# Editing a helical minibinder against a cyanobacterial FHA domain protein

The target is an FHA domain-containing protein from Cyanophyceae, and the starting design is a helical minibinder of 87 residues.

Target sequence: MITCSICGYDKNPEGTEFCEACGSELQSQTKVPPESQPPIIIQPPQQNPWKTTPAQPLDEPLPITLEQPQPQPFIPPTPPITNTALIAKLIAKQADAPVPEFWLDHSNLIGIFDPDMGPVDIDLEPFVGNETVSRHHAEIYREGGQWKIKDLGSTNGVFIKPAGKTRFNAKITRPETINPGDEIAIAKIRFLFQSP

Starting design: SIREFIRYAREFMSEEEKELLRRLARNVDDKISREEEERYERILRRYVKNYREARTPQEREYYRKRFRRLQRGFIRVLREILRELRQ

Predicted complex (target, then binder):
């Protein structure tokens, strides 16, 4: 008799694919052998997202740049709050990503699905580096005609590399506007933000 | 609502799964947080849409797996509520 891991019903016949009480798929494959993985986990779930920048932001390692003009219109007049319903997407920077791009809705919760905390809009569980991502890690949303990103209390942080720059800024500590061409990093997982 | 959830999800569920979800929903319809129900429903609809519009097999499989995990999580939440109500 097979016990359903979802509802606990323990009278499922051997070889049954679905639990008779709840209809959930039974684990009939040898997914993971009984033994928890060989204990050699490289380390706790926390990882340095980047090798060169320990957790602490250097003081503004980009000393410069103030004069580095991104060719931005200096008078981006009032950002257009038009009905040009701004469509935007994240393009995965990871080679062979499980999904090459995510189209964004008005609000997008990013993280790892956990039934106790609820679902997320963009689930990074299948991405390389997912062990560094918090369950409710970040949110990208529209506000005031602009796209913004905020960290929801993640362990490893959210980072932005503005378009035209060569390095990521220190991790964000408050909501920040993101613009087309910026890269964002959710912990170690990087995306290019585009808005056509 | 639970009925709308079932309507959007039916193409990914077996008949047994649909019936189980309907039975669970009838027993706890007024006990689940409306906010939580709405979040599951919204994200489920988003996953189904992306599954239908996926351009590669890898993308379709991603959304299919996410959808399945989501529906199992929702069933788990309903069972926990039922368990608490019986105590």

All structures and binding outcomes here are computed, and none has been measured.

The binder lays its third and fourth helices against a target surface made mostly of loops, rich in prolines and acidic residues. From helix 3, R39, Y40 and I43 gather around target P119, while R42 and R46 pair with target D121. From helix 4, Y62 rests on target V99, F102 and P126, and R66 forms salt bridges with target D123 and E125.

Each step makes a few substitutions in the template, the best design so far.

## Step 1: E17N+R76K+V77L+R79I

On helix 4, R76 lies against target P115 and pairs with target D116, V77 grazes the same proline, and R79 touches target C7. The binder's E17 has no lasting contact.

The variant scores about level with the template, which is kept. The binder shifts, and none of the new residues holds on to the target, suggesting that the original contacts here are dispensable.

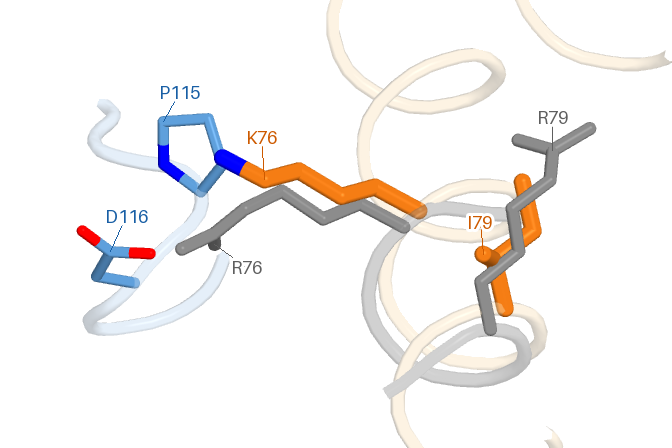
R76K and R79I near target P115 and D116, with old side chains in gray, new ones in orange and target residues in blue. Throughout, dashed lines are the polar contacts of just the one model drawn; only those that persist from model to model count as bonds in the text.

## Step 2: I43Q+E59Y+R66Q+R76K

I43 covers target P119, V120 and D121, and R66 pairs with target D123 and E125. E59 skims target P98 and V99, while R76 meets target P115 and D116.

This design is predicted to bind far worse, and it has no reliable placement on the target. Glutamine makes a nonpolar contact polar at position 43 and removes a well-matched charge at 66. Either could be costly, but their effects cannot be separated.

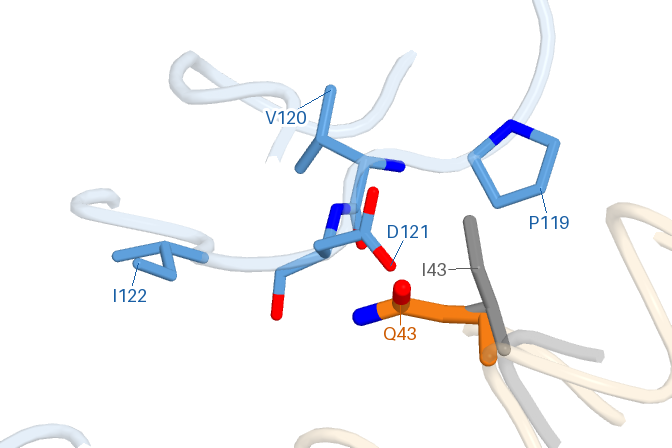
I43Q beside target P119, V120, D121 and I122.

## Step 3: E59D+Y62N

Y62 sets its ring against target V99, F102 and P126 and hydrogen bonds to the backbone of target D123. E59, a helical turn away, only brushes the target.

The pair scores far below the template, and no binding arrangement emerges with confidence. Asparagine can form hydrogen bonds, but it is probably too short and polar to cover the nonpolar patch under the ring.

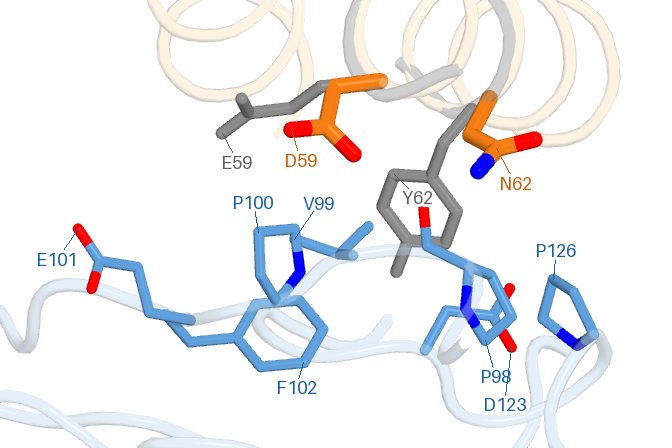
Y62N and E59D with target P98, V99, F102, D123 and P126.

## Step 4: K31Y+R76E

K31, on helix 2, has no regular partner on the target. R76, whose charge is now reversed, contacts target P115 and D116.

The variant is predicted to bind better and becomes the template. Y31 stays out of contact and E76 merely grazes target P115, but the binder shifts so that E59 settles on target V99. That adjustment may help, though the contacts do not clearly explain the gain or show which substitution brings it.

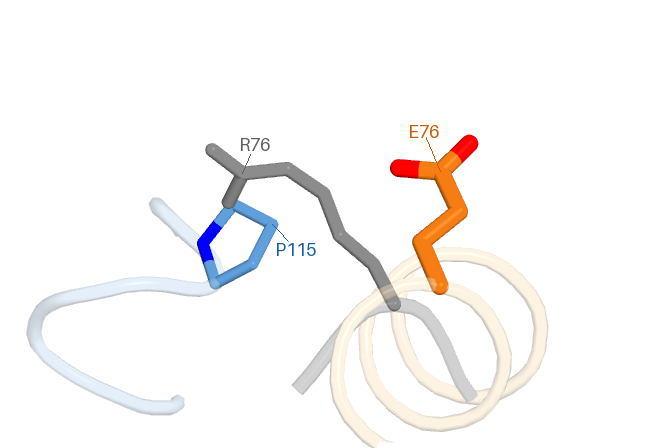
R76E next to target P115.

## Step 5: Y40F+Y62V

Two binder tyrosines change: Y40, which leans on target P119, and Y62, which covers target V99, F102 and P126.

Predicted binding is far worse, with no dependable model of the complex. Phenylalanine preserves the ring at 40, whereas valine gives up both ring and hydroxyl at 62, making Y62V the likelier cause.

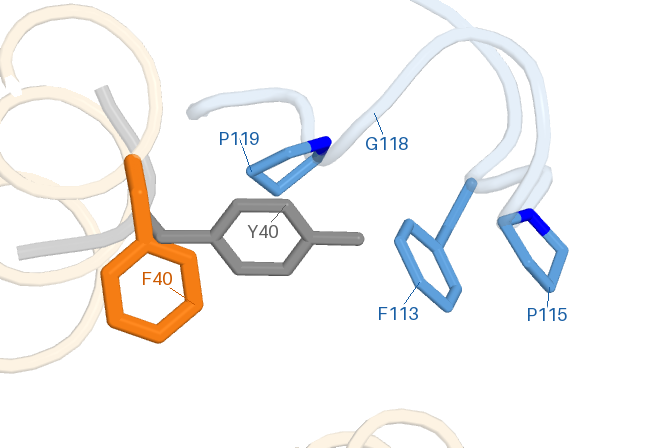
Y40F among target F113, P115, G118 and P119.

## Step 6: E11A+R39Y

In the template, R39 lies on target P119 and hydrogen bonds to the backbone of target M117. E11 sits in a binder loop without a stable contact.

The result falls far below the template. The binder docks differently, with Y39 on target G8 and A11 just reaching target L152. The arginine may have helped hold helix 3 on its original loop, although it is not changed alone.

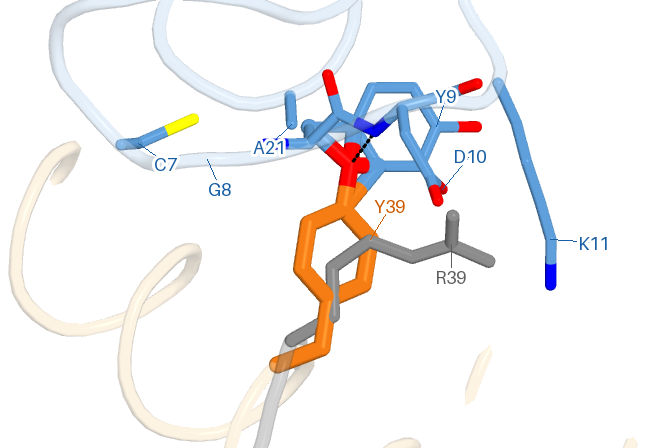
R39Y with target C7, G8, Y9 and D10.

## Step 7: R3Y+R10E+I43V+E61R

Of these four binder residues, only I43 consistently meets the target, at P119, V120 and D121. R3 and R10 belong to helix 1, and E61 to helix 4.

This combination scores above the template, and all four substitutions carry forward. V43 keeps the same partners, and a shift brings the binder's Q58 onto target P98 and V99, with a hydrogen bond to the backbone of target A97. A smaller side chain that stays nonpolar may let the helices seat better, but the other substitutions could also contribute.

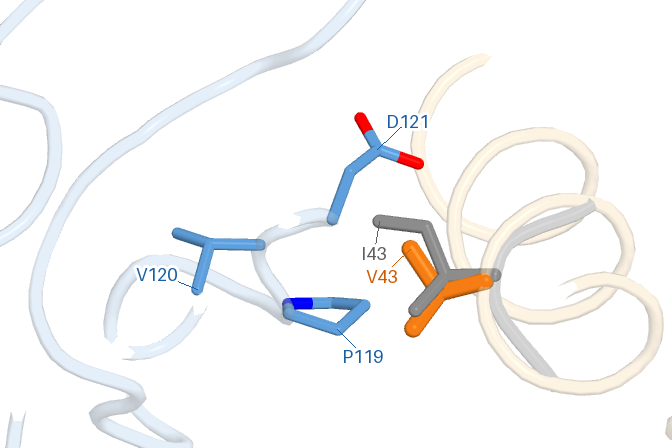
I43V against target P119, V120 and D121.

## Step 8: E11L+R46G+R60E+L70N

R46 forms salt bridges with target D105 and D121, and hydrogen bonds to target N108 and the backbone of target W103 and S107. L70 rests on target F113 and P119, while the binder's E11 and R60 lack steady partners.

The design is predicted to bind worse. It adopts a different orientation, in which G46 holds nothing and N70 keeps only target F113. Losing the arginine's network is a plausible cause, and glycine may also loosen helix 3.

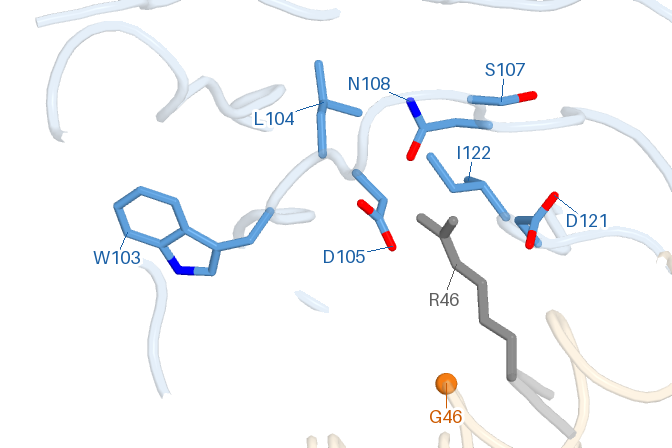
R46G with target W103, D105, S107, N108 and D121.

## Step 9: L44W+R52H+R60V+Y63V

L44 and R52 on helix 3 and R60 on helix 4 make no persistent target contact. Y63 lightly touches target F102.

The variant scores far below the template and cannot be placed reliably. The interface contacts do not explain this. Perhaps a bulky tryptophan, or two valines with their low preference for helices, disturbs the binder's own fold.

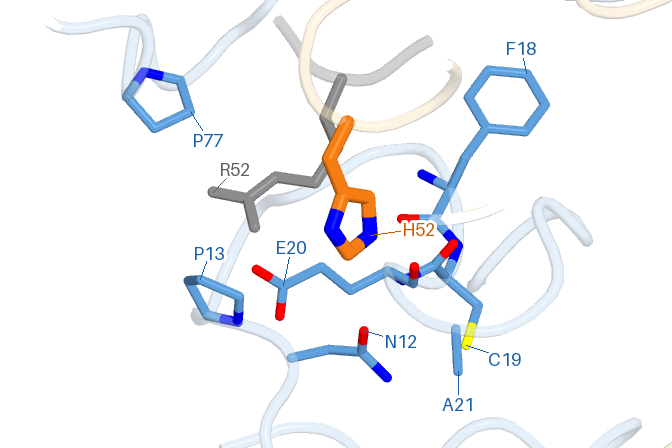
R52H overlaid on the template's position, near target N12, P13, F18 and E20.

## Step 10: R42P+Y47W

Both positions are on helix 3, where R42 pairs with target D121 and Y47 hydrogen bonds to the backbone of target V120.

Binding is predicted to be far worse, and no convincing complex forms in the model. Proline tends to break helices and tryptophan lacks tyrosine's hydroxyl, so either could unseat this part of the binder.

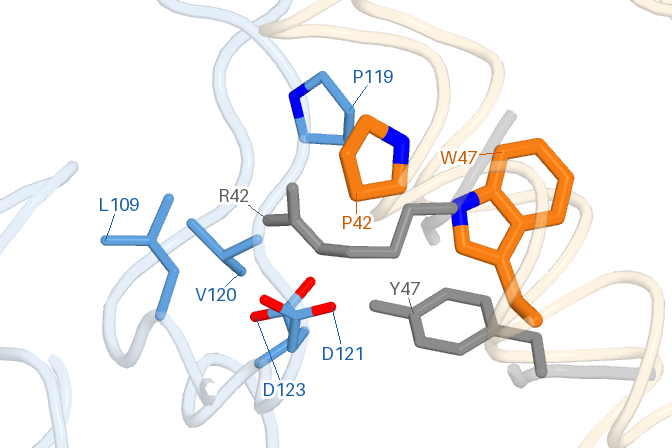
Y47W and R42P near target P119, V120, D121 and D123.

## Step 11: R42L+V48D

Leucine now replaces R42, the partner of target D121. Farther along helix 3, V48 has no regular target contact.

Predicted binding is essentially unchanged, so the template stays. L42 makes no lasting contact, and D48 grazes target W50. As the binder shifts, R39 trades its bond to target M117 for a salt bridge with target D121, and Y40 gains target F113. Meanwhile V43 loses target D121 and Q58 loses target P98. The salt bridge from position 42 looks replaceable, possibly because R39 fills in.

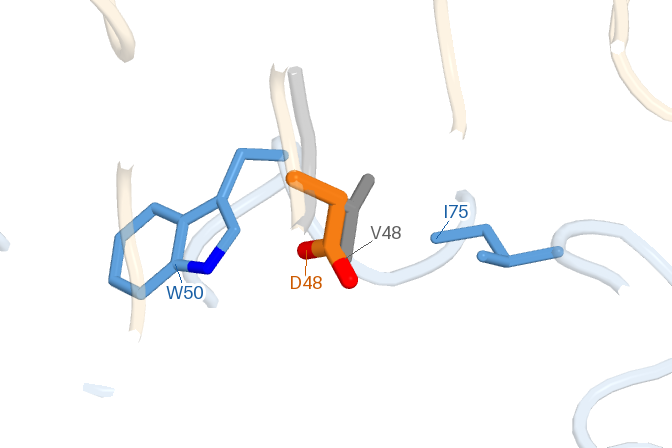
V48D with target W50 and I75.

## Step 12: R46S+E53T

R46 ties helix 3 to target D105, D121 and the neighboring strands. E53, on the same helix, has no stable target partner.

This pair scores below the template. Neither new residue engages the target, and in the shifted complex E59 gains target P100 while Q58 loses target V99. Serine is probably too short to replace arginine, and it brings no positive charge.

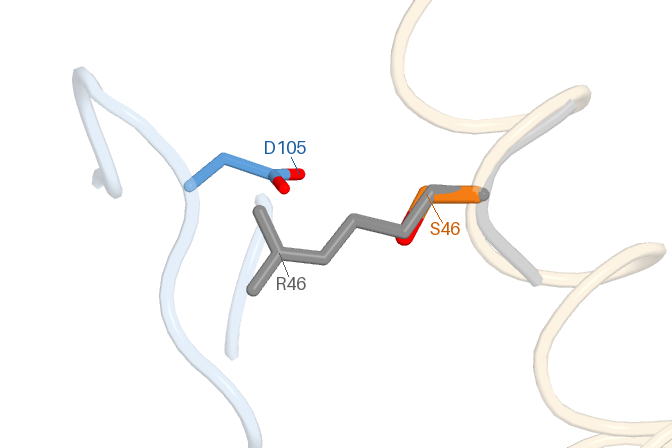
R46S beside target D105.

## Step 13: F12N+R46D

Aspartate takes the place of R46, which pairs with target D105 and D121. F12 lies in a binder loop and makes no steady target contact.

The design is predicted to bind far worse, and its position on the target is uncertain. A negative charge facing two aspartates would be expected to repel them, although F12N might separately affect the binder's fold.

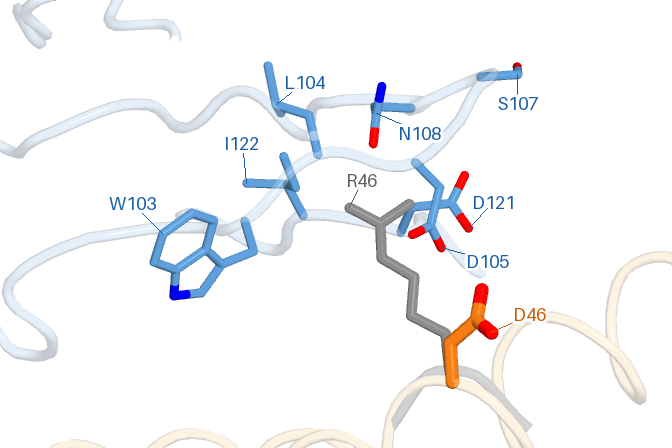
R46D with target W103, D105, N108 and D121.

## Step 14: E4K+R46A

Here alanine replaces R46, with its salt bridges and hydrogen bonds to the target. E4, on helix 1, is outside the interface.

The variant lands far below the template, without a trustworthy binding arrangement. Alanine is neutral, so simply losing the arginine may be enough to do harm. The contacts do not explain why this design fares worse than those with glycine or serine at 46.

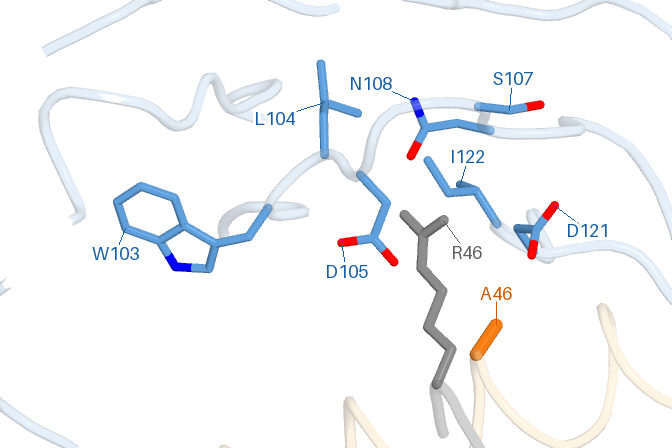
R46A with target D105, S107, N108 and D121.

## Step 15: Y62T+R72M

Y62 spans target V99, F102 and P126 and bonds to the backbone of target D123. R72, also on helix 4, has no consistent target contact.

Modelled binding is far worse, and the binder finds no well-defined seat. Threonine has a hydroxyl but lacks tyrosine's reach and broad face. Together with the asparagine and valine variants, this suggests that a small side chain cannot serve here.

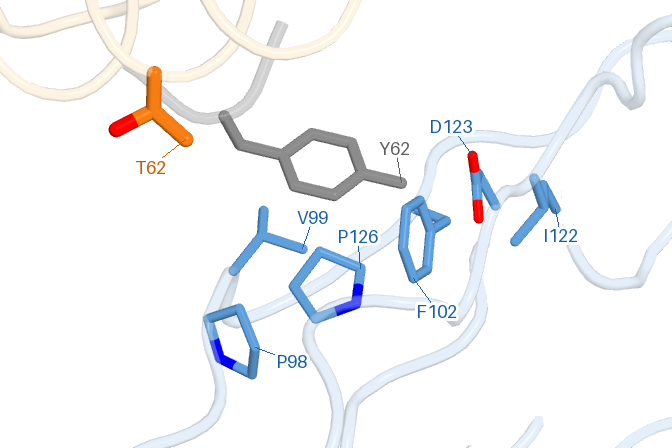
Y62T among target V99, F102, D123 and P126.

## Step 16: R42A+V48A+E53K+Y63R

R42 pairs with target D121, and Y63 brushes target F102. The binder's V48 and E53 have no lasting target partners.

The set scores far below the template and yields no reliable complex. Since R42 was replaced without a penalty in step 11, the missing salt bridge is unlikely to be the whole reason. Y63 also changed in step 9 and may matter more than its light contact implies, but neither step isolates it.

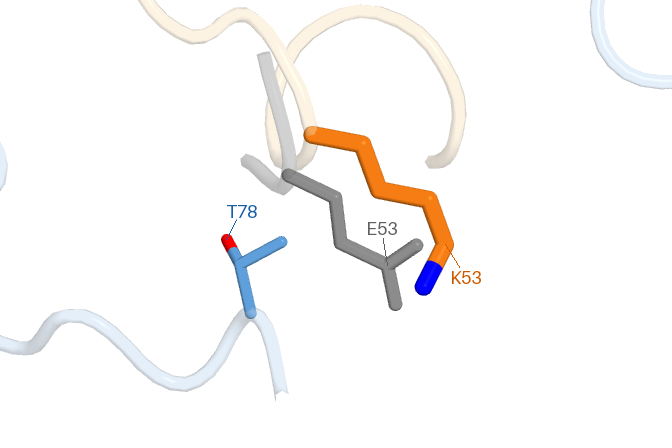
E53K overlaid on the template's position, near target T78.

## Step 17: F5Y+R42H

Histidine replaces R42 opposite target D121. F5, a helix 1 residue with no steady target contact, gains a hydroxyl.

The variant is predicted to bind better and becomes the template. H42 hydrogen bonds to target D121, while Y5 stays out of contact. The binder shifts, so Y40 gains target F113 as L70 leaves it, and V43 loses target D121. Histidine may preserve a polar link while allowing a better fit, though F5Y could share the credit.

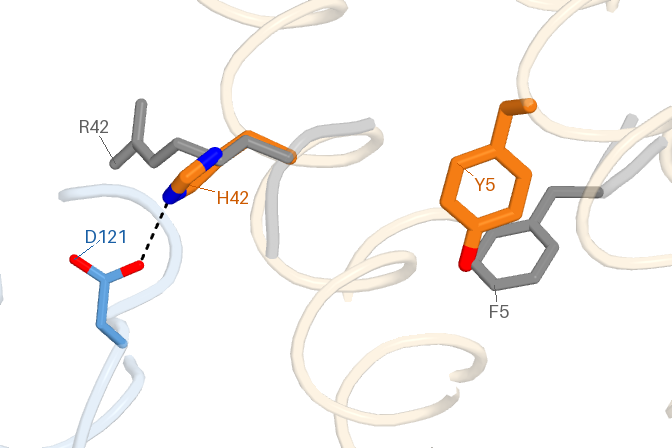
R42H and F5Y, shown with target D121.

## The resulting design

The best design overall comes from step 17 and carries R3Y+F5Y+R10E+K31Y+R42H+I43V+E61R+R76E. It is predicted to bind far better than the starting design, and its interface is modelled with confidence.

Final design: SIYEYIRYAEEFMSEEEKELLRRLARNVDDYISREEEERYEHVLRRYVKNYREARTPQERRYYRKRFRRLQRGFIEVLREILRELRQ

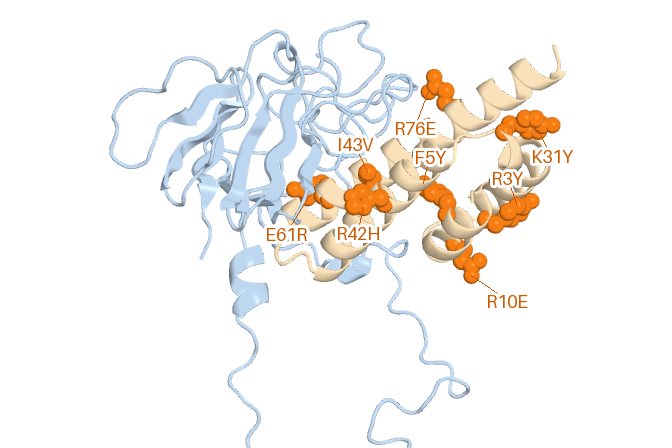
The whole final complex, with the target in pale blue, the binder in pale orange and side chains that differ from the start as orange spheres.

## What this target wants from a binder

The predictions most consistently favor arginine at binder position 46 and tyrosine at 62. R46 joins target D105 and D121 to a web of hydrogen bonds, while Y62 covers target V99, F102 and P126 and reaches the backbone of target D123. Every variant lacking either scores below its template, although each also carries other substitutions.

Around target P119, V120 and D121, the favored binder offers R39 and Y40 against the proline, a compact nonpolar valine at 43, and hydrogen bonds from H42 and Y47. On helix 4, it uses Q58 and E59 against target A97 through P100, a positive R66 for target D123 and E125, and a nonpolar L70 on target P119. Not every target acid needs a salt bridge, since the best design gives up those from positions 42 and 76.

The predictions argue against short or acidic side chains at 46 and small ones at 62. More tentatively, they disfavor proline within helix 3, tyrosine at 39, glutamines at 43 and 66 together, and replacing Y63.